The target is a Cro/Cl family transcriptional regulator from Hyphomonas: MEAMKKSRRKEDAGSRAPTSVDEQVGRNIRILRNERGLTIAELGASIGVSQQQVQKYEVGQSRVSASKIVEIVDALGVTVDDLFNDTQRLKRKKNGAVEAAREECRSWINRTRSRKKLMQMARVLKAMSNS

The starting antibody Fv, its heavy and light chains each numbered sequentially: VH: DVQLQESGPSLVKPSQTLSLTCSVTGDTSKIYQLSWIRKFPGNRLEYMGYVNEYGRTNYNPSLKSRISITRDTSKNQYYLDLNSVTTEDTATYYCANWLRGYWGQGTLVTVSA VL: DIVLTQSPATLSVTPGNSVSLSCRASQSVRNLLHWYQQKSHESPRLLIKYAAFRVSGIPSRFRGRGRGTRFRLSINSVETEDFGMYFCQQFRFLPYTFGGGTKLEIK

Folding the sequences together gives this model.
Amino acid sequence: MEAMKKSRRKEDAGSRAPTSVDEQVGRNIRILRNERGLTIAELGASIGVSQQQVQKYEVGQSRVSASKIVEIVDALGVTVDDLFNDTQRLKRKKNGAVEAAREECRSWINRTRSRKKLMQMARVLKAMSNS
Amino acid sequence: DVQLQESGPSLVKPSQTLSLTCSVTGDTSKIYQLSWIRKFPGNRLEYMGYVNEYGRTNYNPSLKSRISITRDTSKNQYYLDLNSVTTEDTATYYCANWLRGYWGQGTLVTVSA
Amino acid sequence: DIVLTQSPATLSVTPGNSVSLSCRASQSVRNLLHWYQQKSHESPRLLIKYAAFRVSGIPSRFRGRGRGTRFRLSINSVETEDFGMYFCQQFRFLPYTFGGGTKLEIK
Repeated sequence: MEAMKKSRRKEDAGSRAPTSVDEQVGRNIRILRNERGLTIAELGASIGVSQQQVQKYEVGQSRVSASKIVEIVDALGVTVDDLFNDTQRLKRKKNGAVEAAREECRSWINRTRSRKKLMQMARVLKAMSNS
Repeated sequence: DVQLQESGPSLVKPSQTLSLTCSVTGDTSKIYQLSWIRKFPGNRLEYMGYVNEYGRTNYNPSLKSRISITRDTSKNQYYLDLNSVTTEDTATYYCANWLRGYWGQGTLVTVSA
Repeated sequence: DIVLTQSPATLSVTPGNSVSLSCRASQSVRNLLHWYQQKSHESPRLLIKYAAFRVSGIPSRFRGRGRGTRFRLSINSVETEDFGMYFCQQFRFLPYTFGGGTKLEIK
């Protein structure tokens, strides 16, 4: 029961679950922390949580409360918007939509296991890129 | 390893605009936010404002009508413009990423008739 | 604006003795406070980040402690290169502010 739900949750949770937003916030915390030269232990001390709890925030395994979001943005010298936006997408500016589309293409390629289908996909991509 | 260097005039007349440049060399990826800080005679430090990696600025309210901080990422240069200066703006001006502890050498600007 | 009050304004010490510098904030800044050293004609040097974390390359004789509104920088066995100005800086509230400084001088 639990193992089957774990597998199905991975597929069904993508569009509705707070987990995907939690994962985005966690990635942004890690990126912003590293840019500022702050260790996990230093961030934990600054927001009153353990190093393990910061690690859970950064991988999206634990939801960051609103009060902790305020403490995190203060400690990192950033804004709330920076936690909820993909900072790499903002740095890419006008190419953000292109990179999102690129990642979707990679996802379809990675999910395809048939050598024959992969070769067909390669021929289609080649023809489209040459136009 | 990153280096910051301020440049600009050492003497500015009252009512003019003080314009300074901060040049960044070395590992420029370590400068995600560039701040301007000034030290008055008598050792008082004042945070002036910043421009971040997205081009967003934040200015000290005491300077907000007079200050502009901009950047040119292709040149790894950052700029301070302070309008309508008075003798009270005489100070040593630093560009810095203070959170990581990178500071320029500082440049003394005197505002005098 | 958050006011940081540093005391004493001047501290005279014989090398080899230990000192403690005070920084008080007008309201809590949590641990979002840095300590800087600035010698004559030099740029500020970050010593202690986030109230207590010594920056790499800073001698172990420098120690920071405190949280909230009261902060201290300790220097055990002061050396001649330690003389100069010391500033605290808060970064919880914009605009970020500095203390007025403590001058550490030879007795």

All structures and binding changes described here are predicted by computer rather than measured.

What follows from tryptophan in place of heavy Leu99, glycine in place of light Arg30 and serine in place of light Asn31? On the target, the leucine touches Arg36, the arginine pairs with Asp74 and the asparagine hydrogen-bonds to Ser46.

Predicted affinity falls sharply, so the starting antibody remains the template for further mutations. No reliable bound structure emerges, though removing two polar anchors is a plausible cause.

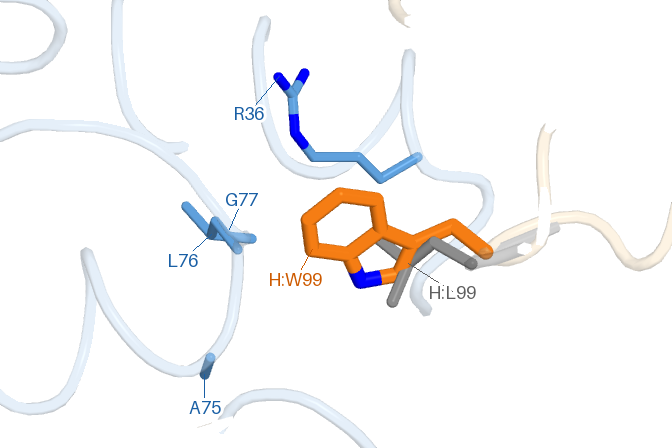
Tryptophan (orange) in place of heavy Leu99 (gray), overlaid on the earlier pose, with target Arg36 and Gly77 (blue). These views use one predicted model apiece and draw its polar contacts as dashes; some don't hold up in repeat predictions, and the text doesn't count them.

How does a design fare with tyrosine in place of heavy Glu53, glutamine in place of heavy Leu99 and arginine in place of light Pro95? The glutamate pairs with target Arg36 but lies near target Glu35, the leucine touches that same Arg36, and the proline has no stable contact.

Computed binding goes up, and this becomes the template. The new residues hardly reach the target, but light Leu94 now rests against target Gly77 and Val78. Less repulsion from Glu35 may help, although no mutation can be credited alone.

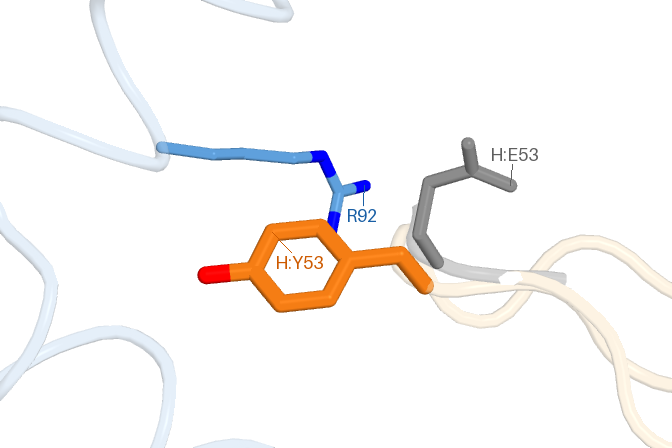
Tyrosine in place of heavy Glu53, with target Arg92 and the old binder overlaid on the new pose.

What about lysine in place of heavy Tyr54, with tryptophan in place of both heavy Arg100 and light Asn31? On the target, the tyrosine lies against Arg89 and Arg92, the arginine hydrogen-bonds to the backbone of Asn34 and Glu35, and the asparagine to Ser46.

These mutations are predicted to impair binding severely. The antibody shifts, the lysine pairs with target Asp81, and heavy Trp100 finds no lasting partner. Bulky rings probably substitute poorly for the lost hydrogen bonds.

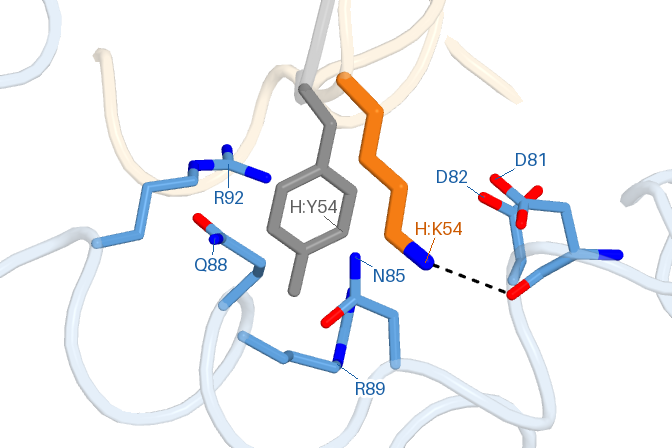
Lysine in place of heavy Tyr54, with target Asp81, Arg89 and Arg92.

What comes of phenylalanine in place of heavy Tyr53, tyrosine in place of heavy Arg56 and leucine in place of light Phe93? The arginine forms a salt bridge with target Asp82, while the outgoing rings graze target Arg92 and Asp74, respectively.

Computed binding goes down. Heavy Tyr56 merely brushes target Asn85, and a backbone hydrogen bond from light Leu93 to target Asp74 apparently cannot offset the missing salt bridge.

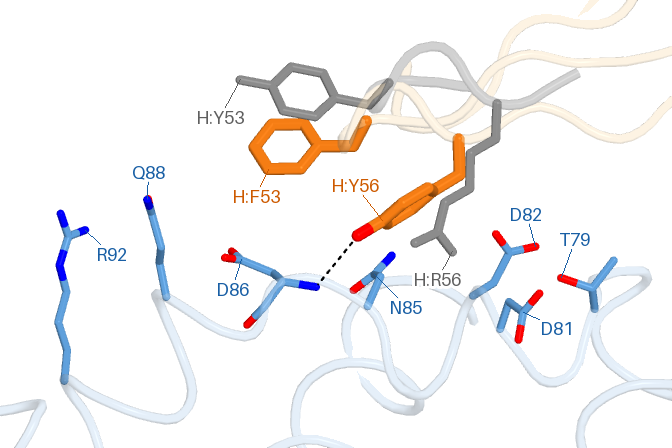
Tyrosine in place of heavy Arg56 and phenylalanine in place of heavy Tyr53, with target Asp82, Asn85 and Arg92.

How does binding respond to methionine in place of heavy Arg56, lysine in place of light Phe93 and tryptophan in place of light Leu94? On the target, the arginine pairs with Asp82, the phenylalanine grazes Asp74, and the leucine covers Gly77 and Val78.

Predicted affinity falls. Uncharged methionine scarcely reaches Asp82, and neither new light-chain residue holds a contact. Losing the charge pair and the leucine's fit may both matter.

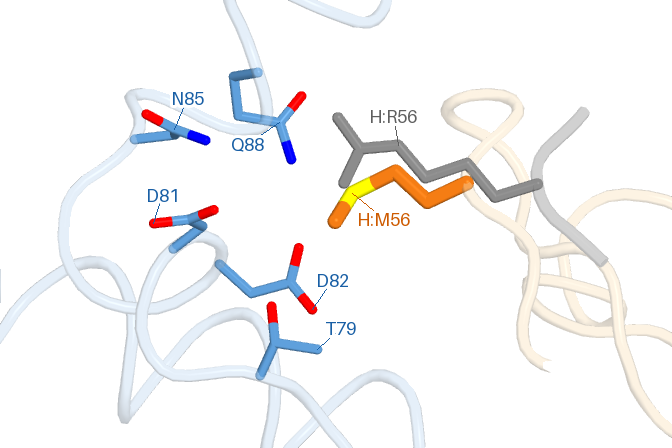
Methionine in place of heavy Arg56, with target Thr79 and Asp82.

What happens with arginine in place of both heavy Tyr54 and light Phe93, plus glutamine in place of heavy Trp98? The tyrosine leans on target Arg89 and Arg92, the phenylalanine skims target Asp74, and the tryptophan has no consistent contact.

Predicted affinity rises, making this design the template. Heavy Arg54 forms a salt bridge with target Asp82 and hydrogen-bonds to the backbone of target Asp86, while light Arg93 pairs with target Asp74. The glutamine stays unengaged, so matching two acidic sites with positive charges is the likeliest explanation.

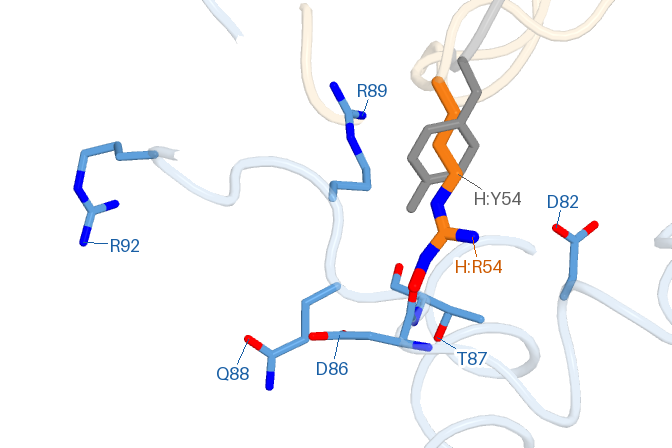
Arginine in place of heavy Tyr54, with target Asp82, Asp86 and Arg89.

What is the effect of histidine in place of heavy Thr28, tyrosine in place of light Phe91 and tryptophan in place of light Tyr96? The threonine has no regular partner, the phenylalanine brushes target Asp74 and Ala75, and the tyrosine grazes target Gly77.

Computed binding goes down steeply. With no dependable pose, contacts cannot explain why, though the larger rings might crowd the interface.

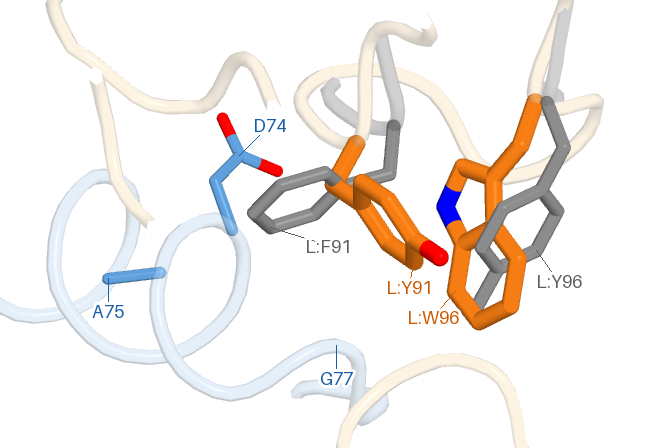
Tyrosine in place of light Phe91 and tryptophan in place of light Tyr96, overlaid on the earlier pose, with target Asp74, Ala75 and Gly77.

Where do phenylalanine in place of heavy Tyr53, methionine in place of heavy Arg56 and isoleucine in place of light Asn31 lead? The old residues hydrogen-bond to the target's Thr87 backbone, Thr79 and Ser46, respectively, and the arginine also pairs with its Asp82.

The combination is predicted to impair binding. Phenylalanine and isoleucine still touch the target but without those hydrogen bonds, and methionine disengages. Nonpolar contact seems insufficient at these polar sites.

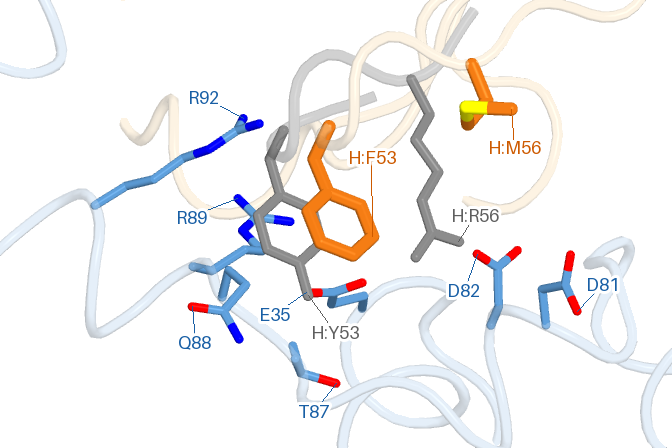
Phenylalanine in place of heavy Tyr53 and methionine in place of heavy Arg56, with target Asp82, Thr87 and Arg89.

What results from asparagine in place of heavy Tyr53, glutamine in place of light Lys49 and lysine in place of light Phe53? On the target, the tyrosine meets Thr87 and Arg89, the lysine holds Glu42 and the Gly37 backbone, and the phenylalanine rests on Glu42.

Predicted affinity falls a long way. Light Lys53 takes over the Glu42 salt bridge, but the pose moves and heavy Arg54 loses target Asp82. Relocating a charge apparently need not preserve the surrounding fit.

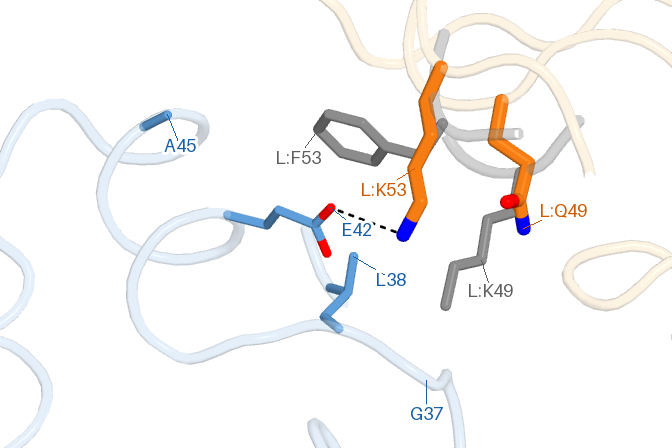
Lysine in place of light Phe53 and glutamine in place of light Lys49, with target Gly37 and Glu42.

How about asparagine in place of heavy Arg100, tryptophan in place of light Phe53 and phenylalanine in place of light Tyr96? The arginine holds the target's Glu35 backbone and lies along its Arg36, while the outgoing rings meet target Glu42 and, faintly, Gly77.

Computed binding goes down. Asparagine keeps the backbone bond but not the Arg36 contact, and salt bridges from heavy Arg54 and light Lys49 vanish. The cost may be spread across the interface.

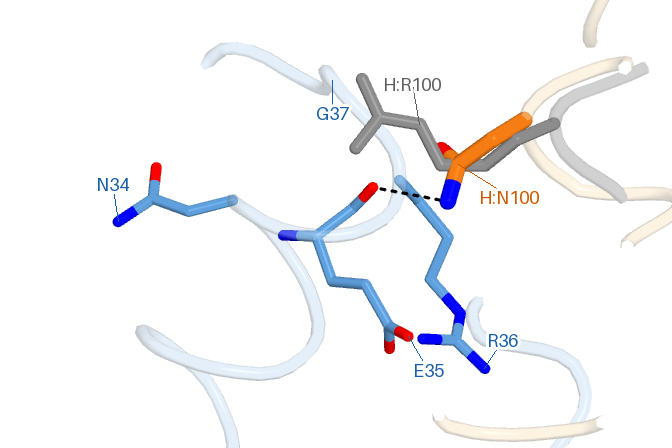
Asparagine in place of heavy Arg100, with target Glu35 and Arg36.

What if a design has tyrosine in place of heavy Arg54, leucine in place of heavy Arg100 and phenylalanine in place of light Arg93? These arginines engage the target's Asp82, Glu35 backbone and Asp74, respectively.

Predicted affinity falls markedly. The restored rings make no salt bridges, and leucine touches target Arg36 without bonding to the backbone. This supports a role for the arginines without separating their contributions.

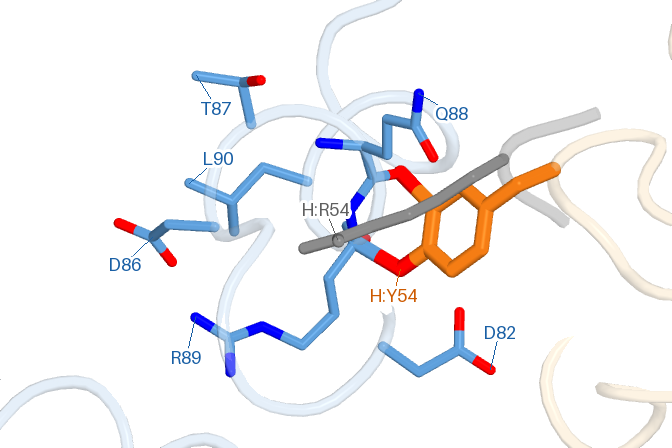
Tyrosine in place of heavy Arg54, with target Asp82, Asp86 and Arg89.

What changes with tryptophan in place of heavy Tyr32, glutamate in place of heavy Tyr53 and serine in place of heavy Arg54? On the target, the first tyrosine meets Glu35 and Arg36, the second Thr87 and Arg89, and the arginine Asp82 and Asp86.

Together they are predicted to impair binding greatly. Tryptophan keeps the same partners, and glutamate pairs with Arg89 but sits near Glu35. That repulsion, along with serine's loss of the Asp82 bridge, probably outweighs the new pair.

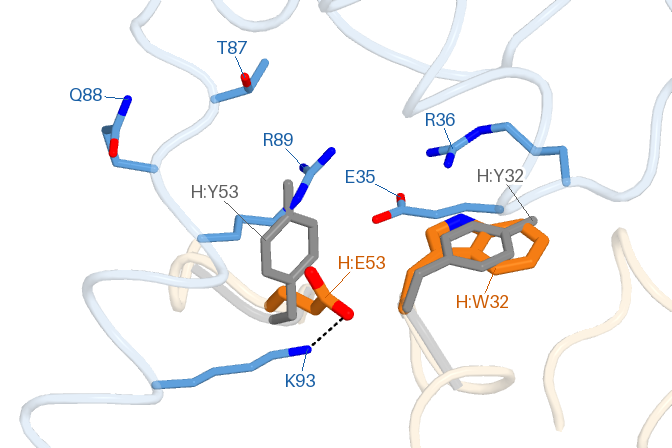
Glutamate in place of heavy Tyr53 and tryptophan in place of heavy Tyr32, with target Glu35, Arg36 and Arg89.

How does the template respond to lysine in place of heavy Arg100, proline in place of light Tyr50 and glutamate in place of light Phe53? The arginine contacts target Glu35 and Arg36, the tyrosine target Leu38 and Ala75, and the phenylalanine target Glu42.

Computed binding goes down sharply, and the bound arrangement is uncertain. Proline may strip away packing or distort the loop, while glutamate could repel Glu42.

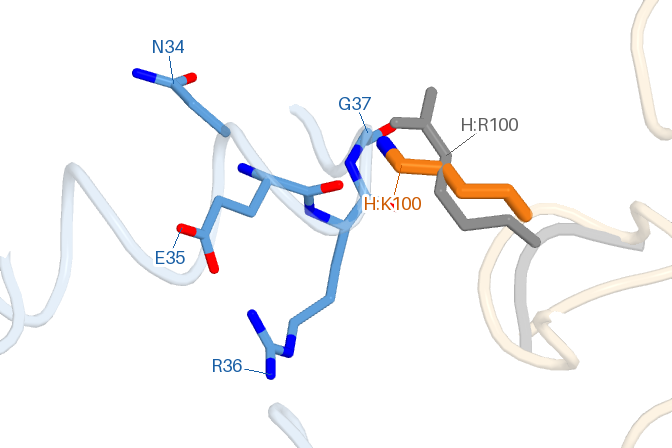
Lysine in place of heavy Arg100, overlaid on the earlier pose, with target Glu35 and Arg36.

What do lysine in place of heavy Arg56, phenylalanine in place of light Tyr50 and leucine in place of light Phe91 do? On the target, the arginine holds Thr79 and Asp82, the tyrosine hydrogen-bonds to the Ala75 backbone, and the phenylalanine skims Asp74 and Ala75.

Predicted affinity falls. Lysine keeps both partners, but light Phe50 lacks the backbone bond, and light Asn31 loses its bond to target Ser46. The tyrosine hydroxyl may therefore matter.

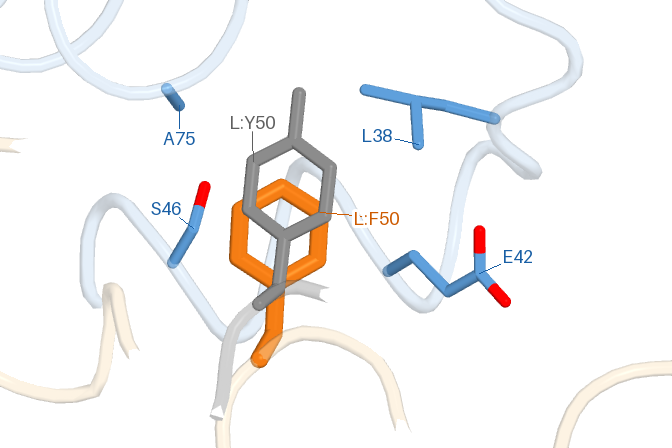
Phenylalanine in place of light Tyr50, with target Leu38, Ser46 and Ala75.

What follows from glutamine in place of heavy Gly55 and leucine in place of both light Arg30 and light Phe91? The arginine pairs with target Asp74 and bonds to the target backbone at Ser46 and Glu71; the others make only glancing contact.

This set is predicted to impair binding substantially. Light Leu30 retains only packing against Glu71, and light Tyr50 lets go of target Ala75. Losing the arginine's polar network is a likely contributor.

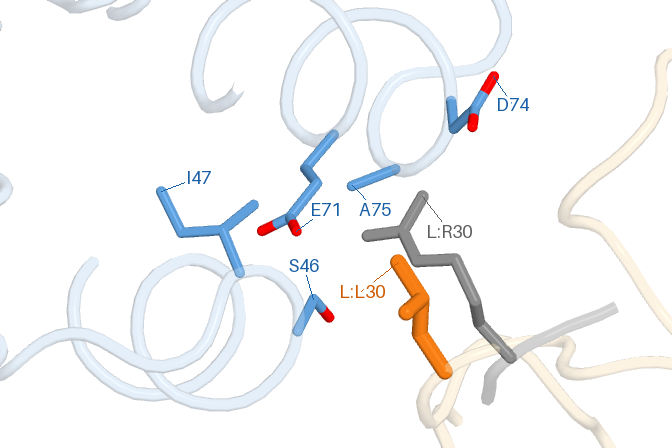
Leucine in place of light Arg30, with target Ser46, Glu71 and Asp74.

How does a design do with glutamine in place of heavy Thr28 and histidine in place of both heavy Arg54 and light Asn31? The threonine is unengaged, the arginine holds target Asp82 and Asp86, and the asparagine hydrogen-bonds to target Ser46.

Computed binding goes down. Heavy His54 bonds to target Gln88 instead, and light His31 only rests against Ser46. Histidine, being mostly neutral, probably cannot replace the arginine's charge.

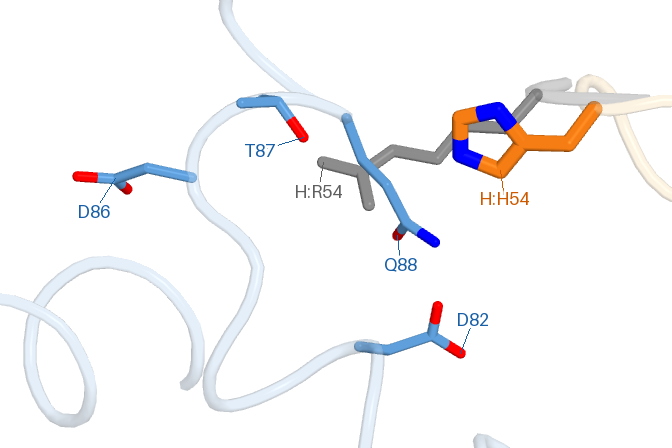
Histidine in place of heavy Arg54, with target Asp82, Asp86 and Gln88.

The best design, with predicted affinity far above the start, carries heavy Tyr53, Arg54, Gln98 and Gln99 and light Arg93 and Arg95: VH: DVQLQESGPSLVKPSQTLSLTCSVTGDTSKIYQLSWIRKFPGNRLEYMGYVNYRGRTNYNPSLKSRISITRDTSKNQYYLDLNSVTTEDTATYYCANQQRGYWGQGTLVTVSA VL: DIVLTQSPATLSVTPGNSVSLSCRASQSVRNLLHWYQQKSHESPRLLIKYAAFRVSGIPSRFRGRGRGTRFRLSINSVETEDFGMYFCQQFRRLRYTFGGGTKLEIK

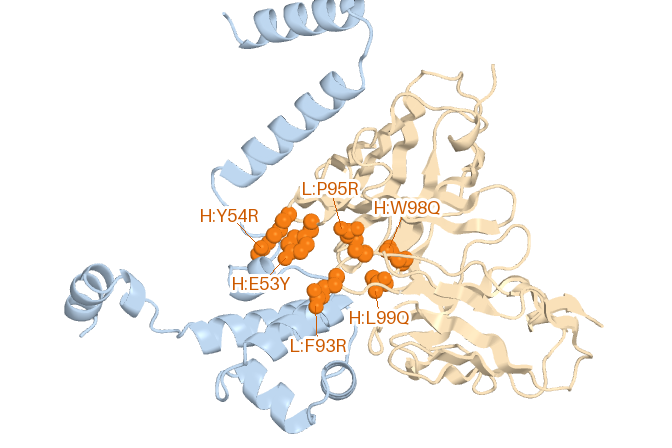
The final complex, with the target pale blue, the binder pale orange and side chains that differ from the start as orange spheres.

The predictions favor positive side chains facing the target's acids: heavy Arg54 and Arg56 at target Asp82, light Arg30, Arg92 and Arg93 at target Asp74, and light Lys49 at target Glu42. They also favor residues that both pack and hydrogen-bond, namely heavy Tyr53 and Arg100 and light Asn31 and Tyr50. Rings at heavy Tyr32 and light Phe53, with light Leu32 and Leu94, supply further packing.

Because mutations come in groups, each preference is an inference. Still, the predictions argue against acids near target Glu35 or Glu42, nonpolar replacements for the polar anchors, and larger rings at light Phe91 and Tyr96.